The target is a GH18 domain-containing protein from the IRL clade, possibly a single domain of it: MSEKVEPTIFRVYVAHIPKSENNFKSESDCEGKLDLILSFATEHYDEYGKGNGVFNPTWEVDSQSIEYVKKVKEDYPYPRVVISIGGFCSEFPFNPIEKNDWINNAEKSINKIIDLYDTDKNIIDGIDIHYEAIYSSEDDFSFCIGEVIRRLKNNKLSIKLVSIAPTKILQTYYHKLYSDNKDMVDFVDYQFPKQSFSTKQQVVDLYKELAFDYAPALVLPEFSFNCDPILLDGIKELFILEIIPGNVY

The starting design is a 67-residue minibinder: MSEELVREMEGAISVLKRIVDSAGGNKNAKRLARNMYSPLKHYLEKNGDEDAKRLLEKLDEVYSKLP

Predicted structure:
């Protein structure tokens, strides 16, 4: 009897949400959980580059685009929808004006985004932390993000999934966030394209190191459709060896 | 669809093609291909414009070669 850990999770970051103009019902042949990650909610900044924690979606939120997201939840057997904050390289850094105001504003503004999706039906299932530039201390990053997550989980019972998305350069920040909040972090969507590889074995070795460093959270390789062929070969090797529980695209 | 989004979708189809072409009989490579295909197909079908129709045809051609 096979007791293999099946990859149960396929995660997709989507920046552009189409209008739901075609009402056909699609059957999905995706065999595991599909996480649709709405990318990205960004905050506003003052003239000194300090962020106020007031998040707004950058993806489409008109009624037809909201309907598309709801159709994903109807069309897949195990669908989940996640809001991702940060993104866009260095354009939207974590750099709070003041920690307590940032936390209050983030909780409030992220709740407003969730409410766009009809909270009666619990469309939004989670949050993803995807800052790609961090201009605060490790402690402030960990404290502010951790507190927002705790508040969202307390007042939105549907928020059950939390992921973080480290890069090589920001690993000390993200590992601090993880270490301080292990009980709340489910996935680590490591951004493999943000570094270079000379061989596919380096990709495999890095994954094994990350899986050790972030245990027991599940490490998922994040890669892009423009990724280096060596990286793609390494990710394929991880799948062939049955080492990874899923992937992020 | 914007020109940028078209390029992104063409890139995704190219990556899928590479995975399909090299999948052989490996069940995990096939699963990866299916997991990439499904959301791309869903996205393009819901979009419905001329670019989406062209990209969907290309996507389906690529996926049809999965053993």
């Amino acid at each position: 009897m096979s007791e293999k850990v099946e990859p149960t999770i396929f995660r997709v970051y989507v920046a552009h949400i189409p209008k739901s103009e075609n009402n056909f019902k699609s059957e999905s042949d995706c065999e595991g959980k599909l996480d649709l990650i709405l990318s990205f909610a960004t905050e506003h900044y003052d003239e000194y580059g300090k962020g106020n924690g007031v998040f707004n979606p950058t993806w489409e939120v008109d009624s037809q685009s909201i309907e598309y997201v709801k159709k994903v939840k109807e069309d897949y057997p195990y669908p989940r929808v996640v809001i991702s904050i940060g993104g866009f390289c260095s354009e939207f850094p974590f750099n709070p004006i003041e920690k307590n105001d940032w936390i209050n504003n983030a909780e409030k503004s992220i709740n407003k985004i969730i409410d766009l999706y009809d909270t009666d039906k619990n469309i939004i299932d989670g949050i993803d932390i995807h800052y790609e530039a961090i201009y605060s201390s490790e402690d402030d990053f960990s404290f502010c993000i951790g507190e927002v997550i705790r508040r969202l989980k307390n007042n939105k019972l549907s928020i059950k999934l939390v992921s973080i998305a480290p890069t090589k350069i920001l690993q000390t920040y993200y590992h601090k966030l993880y270490s301080d909040n292990k009980d709340m972090v489910d996935f680590v969507d490591y951004q493999f394209p943000k570094q270079s590889f000379s061989t596919k074995q380096q990709v495999v070795d890095l994954y094994k190191e990350l899986a050790f460093d972030y245990a027991p959270a599940l490490v998922l390789p994040e890669f892009s459709f423009n990724c280096d062929p060596i990286l793609l070969d390494g990710i394929k090797e991880l799948f062939i060896l049955e080492i990874i529980p899923g992937n992020v695209y | 669809m914007s020109e940028e989004l078209v390029r992104e979708m063409e890139g995704a189809i190219s990556v899928l093609k590479r995975i399909v072409d090299s999948a052989g009989g490996n069940k995990n490579a096939k699963r990866l291909a299916r997991n990439m295909y499904s959301p791309l197909k869903h996205y393009l079908e819901k979009n419905g414009d001329e670019d989406a129709k062209r990209l969907l045809e290309k996507l389906d051609e690529v996926y049809s070669k999965l053993p």

Binder helix 1 lies against target H16, F225, L232 and Y249. Helix 2 runs from target F239, across strand residues F10 and V12, to Y68, D75 and nearby loops. Every structure here, like every gain, loss or tie, is a computational estimate rather than a measurement. Each design edits the baseline, meaning the best binder so far, and is compared with it.

## Design 1: E8->V

Binder E8 rests against target F225. Is binding gained or reduced with E8->V?

Prediction: Reduced, and the variant cannot be placed reliably. Valine may be too short to cover F225, and it suits a helix less well.

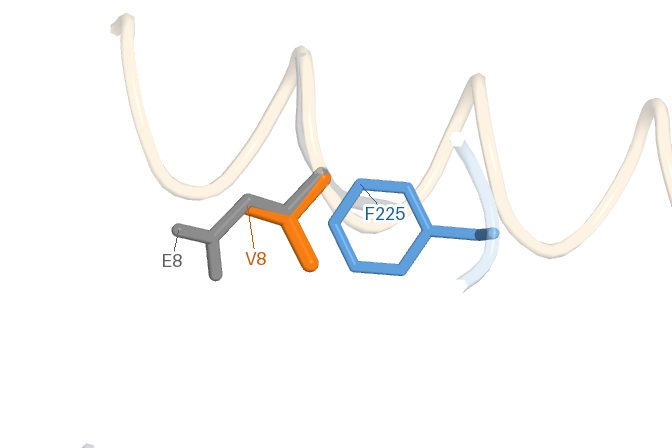
E8->V laid onto the earlier pose beside target F225, with the old side chain gray, the new one orange and the target blue. The close-ups each come from a single predicted structure, whose polar contacts are dashed; the text follows the consensus of the predictions, so the two can differ.

## Design 2: K27->D/Y43->T

Binder K27 grazes target E242, while binder Y43 lies against target H16 and P18 and hydrogen-bonds to the H16 backbone. What is the expected effect of K27->D/Y43->T?

Prediction: Diminished binding, with an uncertain pose. Threonine probably cannot match tyrosine's reach, and aspartate may repel E242; either could be responsible.

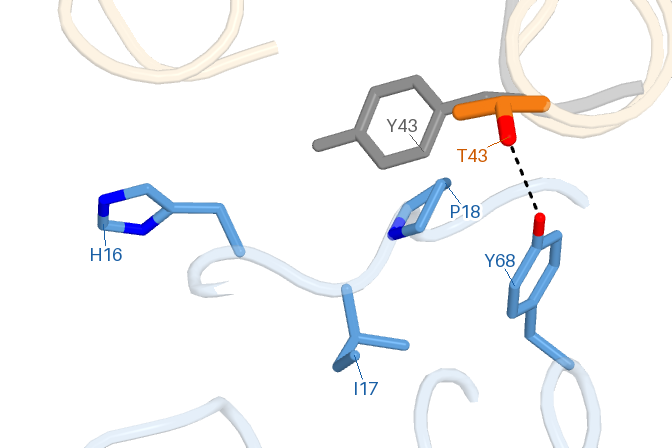
Y43->T with target H16, P18 and Y68.

## Design 3: L5->I

Binder L5, early in helix 1, touches target H16. Is the L5->I variant a poorer binder than the baseline?

Prediction: No, it is a better binder, and it becomes the baseline. Isoleucine also touches H16, so the contacts leave the gain unexplained.

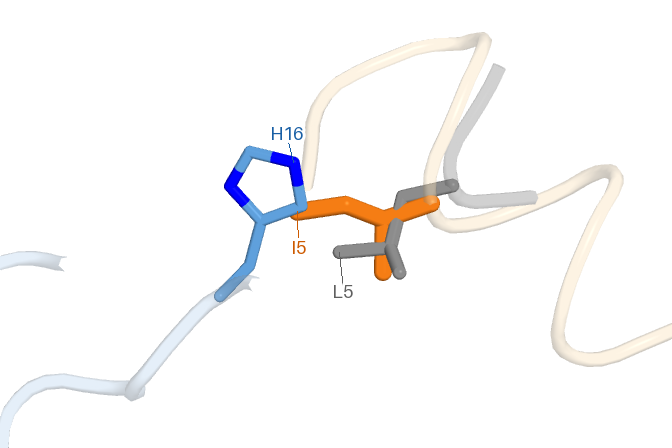
L5->I beside target H16.

## Design 4: Y43->R

Binder Y43 hydrogen-bonds to the target's H16 backbone and rests on its P18. Would the Y43->R variant bind better or worse than the baseline?

Prediction: Far worse, with no dependable pose. A flexible, charged arginine seems a poor substitute for a ring that covers proline while positioning a hydroxyl.

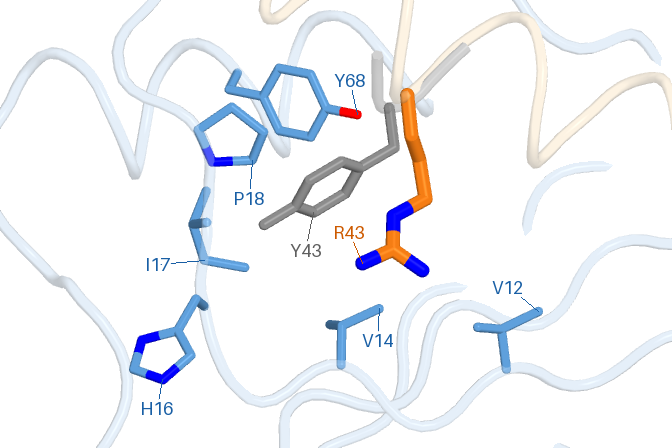
Y43->R with target V14, H16, P18 and Y68.

## Design 5: L32->F/M36->I/H42->D

Binder L32 touches target F239, and binder M36 touches target F10. Binder H42 sits among target Y68, V72, D75 and Y76, hydrogen-bonding to D75. Does L32->F/M36->I/H42->D raise affinity?

Prediction: No, it reduces affinity and leaves the placement unclear. Aspartate may repel D75, although the two reshaped hydrophobic side chains could also contribute.

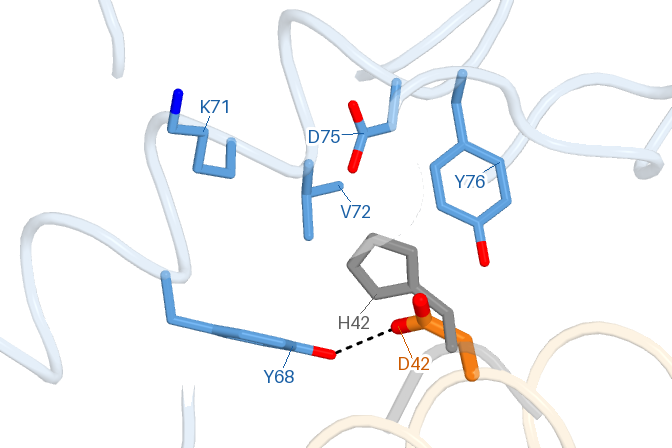
H42->D among target Y68, V72, D75 and Y76.

## Design 6: V15->E

Binder V15, in helix 1, nestles against target F225 and L232. Is binding gained or reduced with V15->E?

Prediction: Reduced, and no trustworthy arrangement emerges. The likely cost is pressing a charge into a hydrophobic patch.

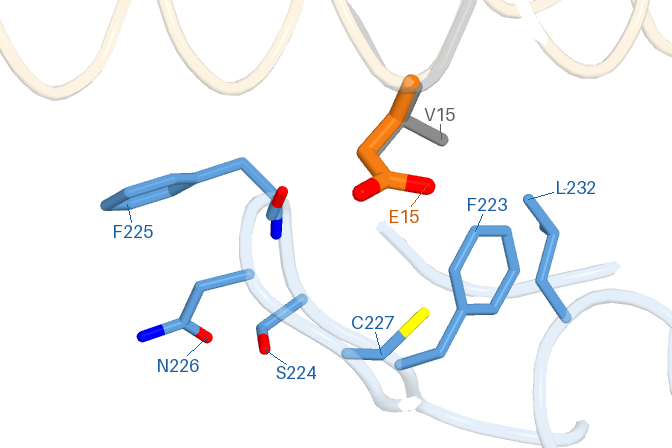
V15->E laid onto the earlier pose near target F223, F225 and L232.

## Design 7: R18->I/K27->D/N28->K

Binder R18 leans on target L232, and binder K27 forms a salt bridge with target E242. Binder N28 touches target F239 and hydrogen-bonds to the backbone there and at I240. How should R18->I/K27->D/N28->K affect binding?

Prediction: It should diminish binding greatly, and the pose is unresolved. Reversing the charge facing E242 and disrupting the backbone bonds are plausible causes, but the three edits cannot be separated.

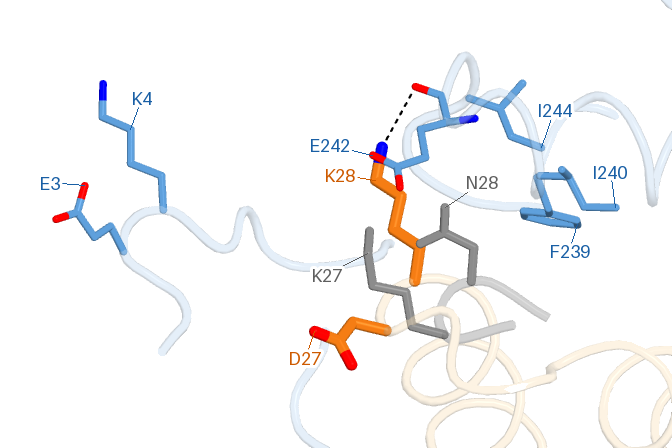
N28->K and K27->D with target F239, I240 and E242.

## Design 8: H42->F

Binder H42 hydrogen-bonds to target D75 and lies against the same helix's Y68, V72 and Y76. Is the H42->F variant a poorer binder than the baseline?

Prediction: Yes, a poorer binder, with uncertain placement. Phenylalanine keeps a ring but cannot make the hydrogen bond, suggesting that histidine's polarity matters.

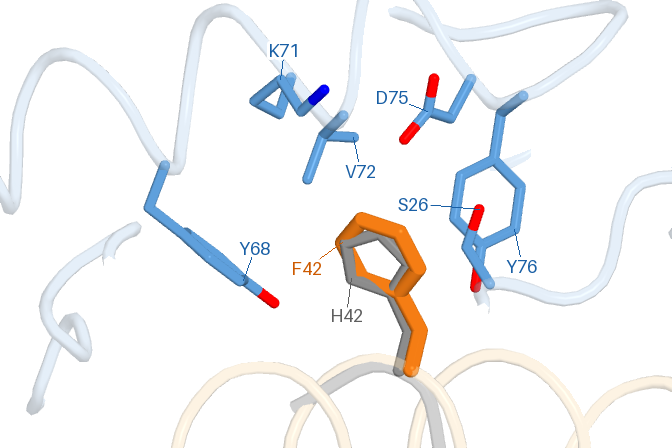
H42->F among target Y68, V72, D75 and Y76.

## Design 9: A12->S/E45->M

Binder A12 touches target F225, while binder E45 has no lasting contact in the baseline. Would the A12->S/E45->M variant bind better or worse?

Prediction: Better, and both edits carry forward. Binder S12 touches and hydrogen-bonds to target Y249, and binder M45 meets target S26. Elsewhere, binder L32 reaches target K236, while target D29 gains a backbone hydrogen bond from binder S38 and a salt bridge with binder K41. The added polar contacts may help, though this comparison isolates neither edit.

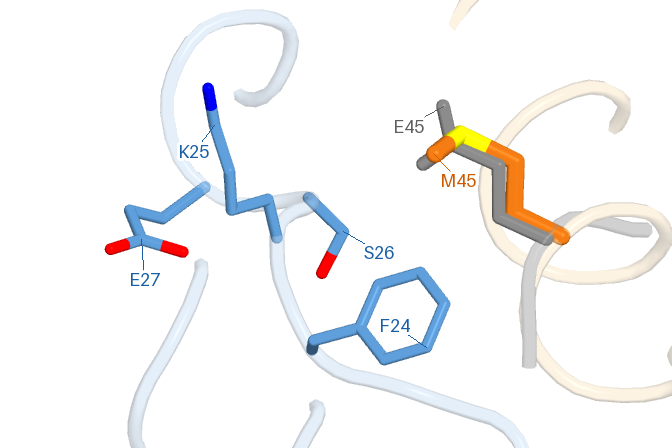
E45->M beside target F24, K25, S26 and E27.

## Design 10: I5->A/N35->D

Binder I5 touches target H16, and binder N35 lies over target F10. Is I5->A/N35->D a gain-of-affinity pair?

Prediction: No, it sharply reduces affinity, leaving no reliable pose. Alanine may fall short of H16, and aspartate may be costly against a nonpolar ring; their shares are unknown.

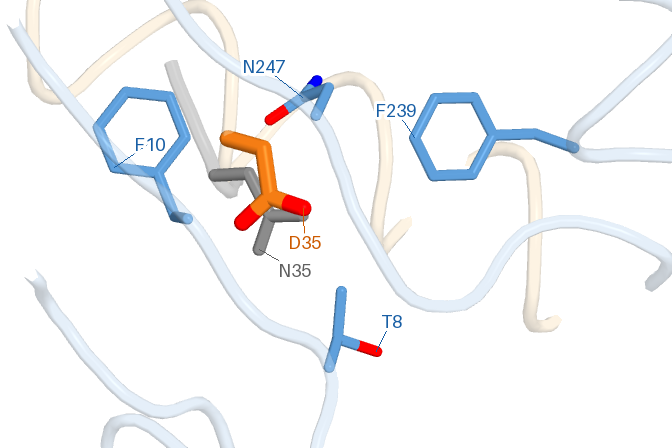
N35->D with target T8, F10, F239 and N247.

## Design 11: I5->V/M36->R/Y43->E

Binder I5 meets target H16, and binder M36 contacts target F10, F223 and Y249. Binder Y43 covers target H16 and P18, with its backbone hydrogen bond to H16. Is binding gained or reduced with I5->V/M36->R/Y43->E?

Prediction: Greatly reduced, and the binder's position is in doubt. Two new charges on largely nonpolar surfaces are a likely cause, though no single edit can be blamed.

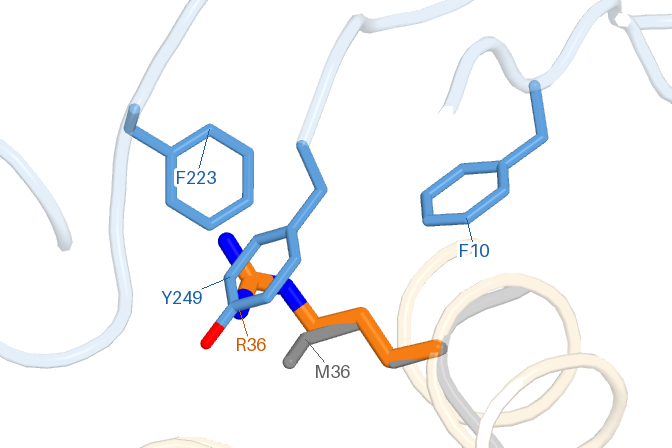
M36->R laid onto the earlier pose among target F10, F223 and Y249.

## Design 12: K46->A

Binder K46, late in helix 2, touches target Y68 and forms a salt bridge with target D75. What is the expected effect of K46->A?

Prediction: Greatly enhanced binding, so the edit stays. Alanine fits against target P18, F24 and Y68. Binder N26 and R34 pick up target I240 and D29 respectively, while binder H42 loses target C30. A small side chain probably lets the helix nestle into this nonpolar corner, outweighing the salt bridge.

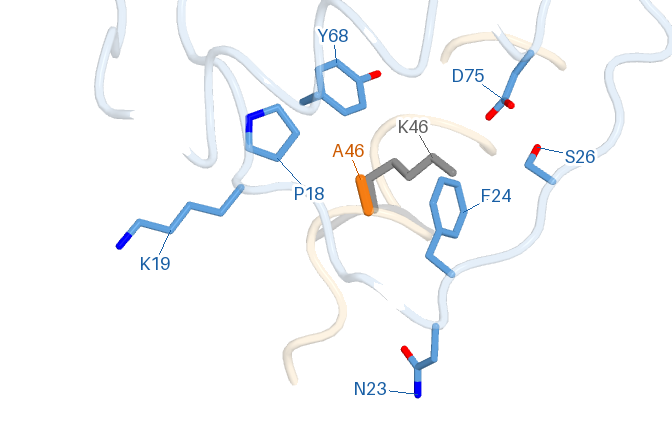
K46->A with target P18, F24, Y68 and D75.

## Design 13: M45->E

Binder M45 now rests on target F24. Is the M45->E variant a poorer binder than the baseline?

Prediction: No, an equivalent binder, so the baseline keeps methionine. Glutamate touches target F24 and S26 and hydrogen-bonds to S26, while binder R34 loses its packing against target D29. Either side chain seems to suit this loop, hinting that A12->S mattered more in design 9.

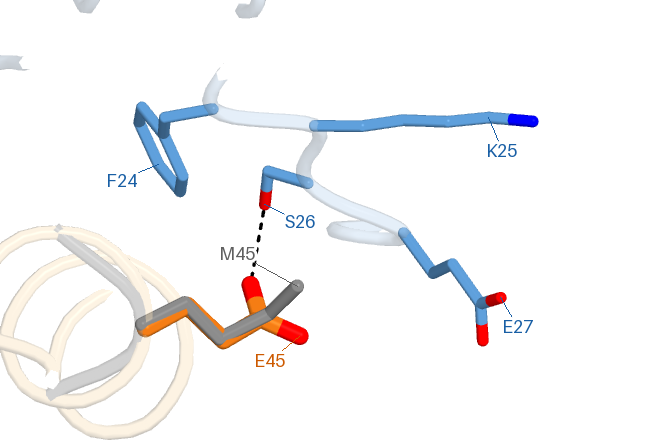
M45->E beside target F24, K25, S26 and E27.

## Design 14: R34->Y

Binder R34 touches target D29 and forms a salt bridge with target E31. Would the R34->Y variant bind better or worse?

Prediction: About the same, and the edit is not kept. Tyrosine rests on E31 and hydrogen-bonds to the backbone of both target residues, apparently an even trade for the salt bridge.

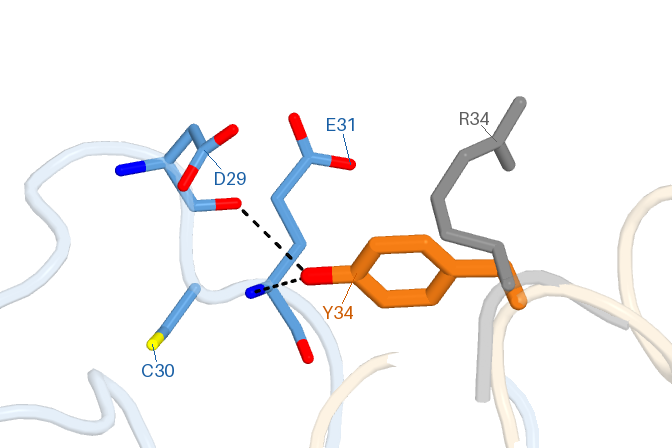
R34->Y with target D29, C30 and E31.

## Design 15: M36->L

Binder M36 sits against the target's aromatic F10, F223 and Y249. Is M36->L a gain-of-affinity edit?

Prediction: Yes, affinity improves, and leucine joins the baseline. It keeps only the Y249 contact, while binder R34 shifts its packing from target D29 to E31. These contacts do not explain the gain, though leucine's lower flexibility might.

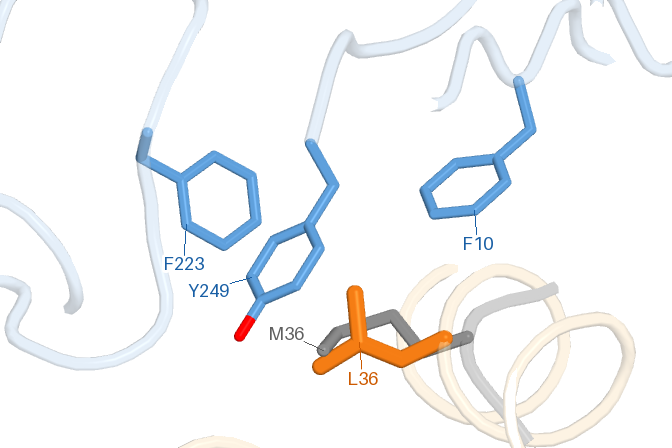
M36->L among target F10, F223 and Y249.

## Design 16: I5->L/P39->F/M45->E

Binder I5 touches target H16, and binder P39 sits on target F10 and V12. Binder M45 touches target F24, and its backbone hydrogen-bonds to target N22. Is binding gained or reduced with I5->L/P39->F/M45->E?

Prediction: Gained, and all three edits carry forward. Binder F39 spans target F10, V12, V14, L34 and L36, and binder L5 keeps target H16. Binder E45 touches target F24 and S26 and hydrogen-bonds to S26 and the E27 backbone, despite E27's like charge.

Binder S38 and K41 gain contacts with target S28, and binder H42 regains target C30. Binder L32 loses target K236, and binder N35 and S38 lose hydrogen bonds to target N247 and Y76 respectively. Phenylalanine filling a hydrophobic hollow is the likeliest explanation, since the other edits undo an earlier gain and repeat a tie, but it is not tested alone.

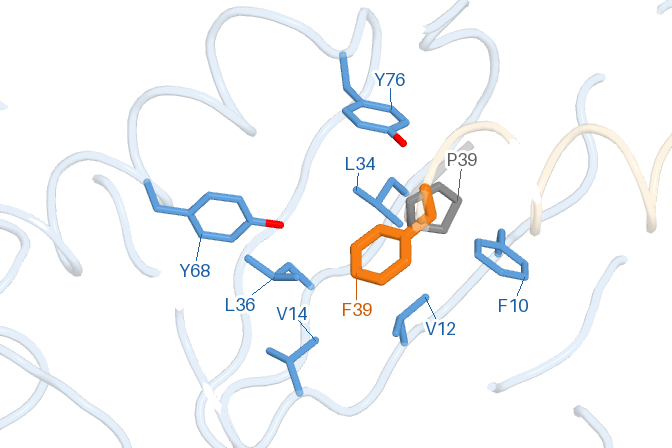
P39->F with target F10, V12, V14, L34 and L36.

## Design 17: K41->L

Binder K41 lies along target E27 and S28. What effect is expected from K41->L?

Prediction: Much weaker binding, without a credible pose. This acidic, polar loop probably favors a positive side chain over a purely hydrophobic one.

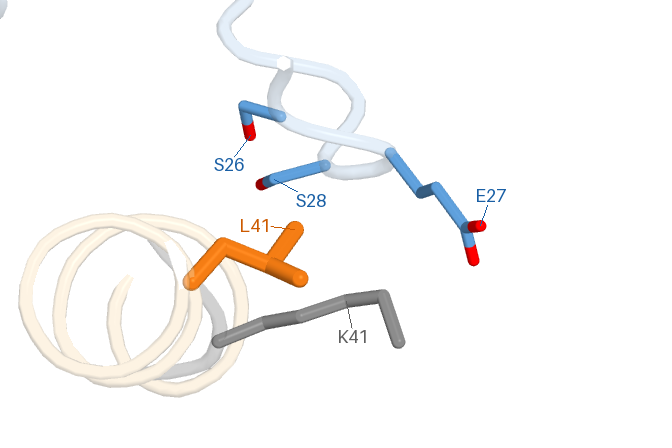
K41->L laid onto the earlier pose beside target S26, E27 and S28.

## Design 18: Y63->F

Binder Y63, in helix 3, makes no consistent contact with the target. Is the Y63->F variant a poorer binder than the baseline?

Prediction: No, an equivalent binder, and the baseline stands. Phenylalanine also stays off the interface, which presumably makes the hydroxyl dispensable.

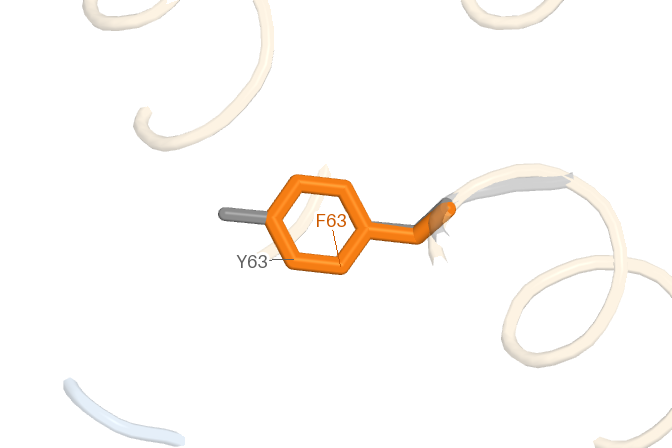
Y63->F, with no target residue near enough to draw.

## What the predictions favor

The best overall is design 16: MSEELVREMEGSISVLKRIVDSAGGNKNAKRLARNLYSFLKHYLEANGDEDAKRLLEKLDEVYSKLP

It differs from the start by A12->S/M36->L/P39->F/K46->A and is predicted to bind far better, with a confidently modelled interface.

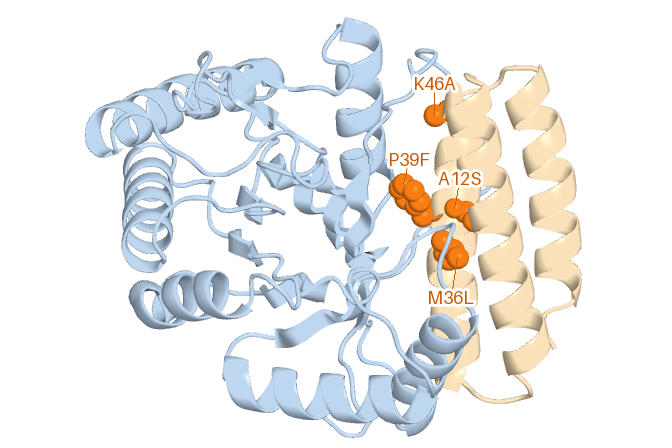
The final complex, with the target pale blue, the binder pale orange and side chains that differ from the start as orange spheres.

The predictions favor a hydrophobic center on the binder: V15 against target F225 and L232, leucine at 36 against target F10 and Y249, and probably a large aromatic at 39 over the target's strands. At binder position 46 they strongly prefer a small alanine to lysine.

Around that center they favor polar groups matched to partners: binder Y43 to the target's H16 backbone, binder H42 to target D75, binder K41 along the target's acidic loop, and probably binder S12 to target Y249. Binder positions 34 and 45 tolerate the alternatives tried, and isoleucine beats leucine at 5 when compared alone.

On the binder, the predictions argue against a negative charge at 15, valine at 8, leucine at 41, phenylalanine at 42 and arginine at 43. New charges at 28, 35 and 36 and charge reversal at 27 also look risky, although that evidence comes only from combined edits.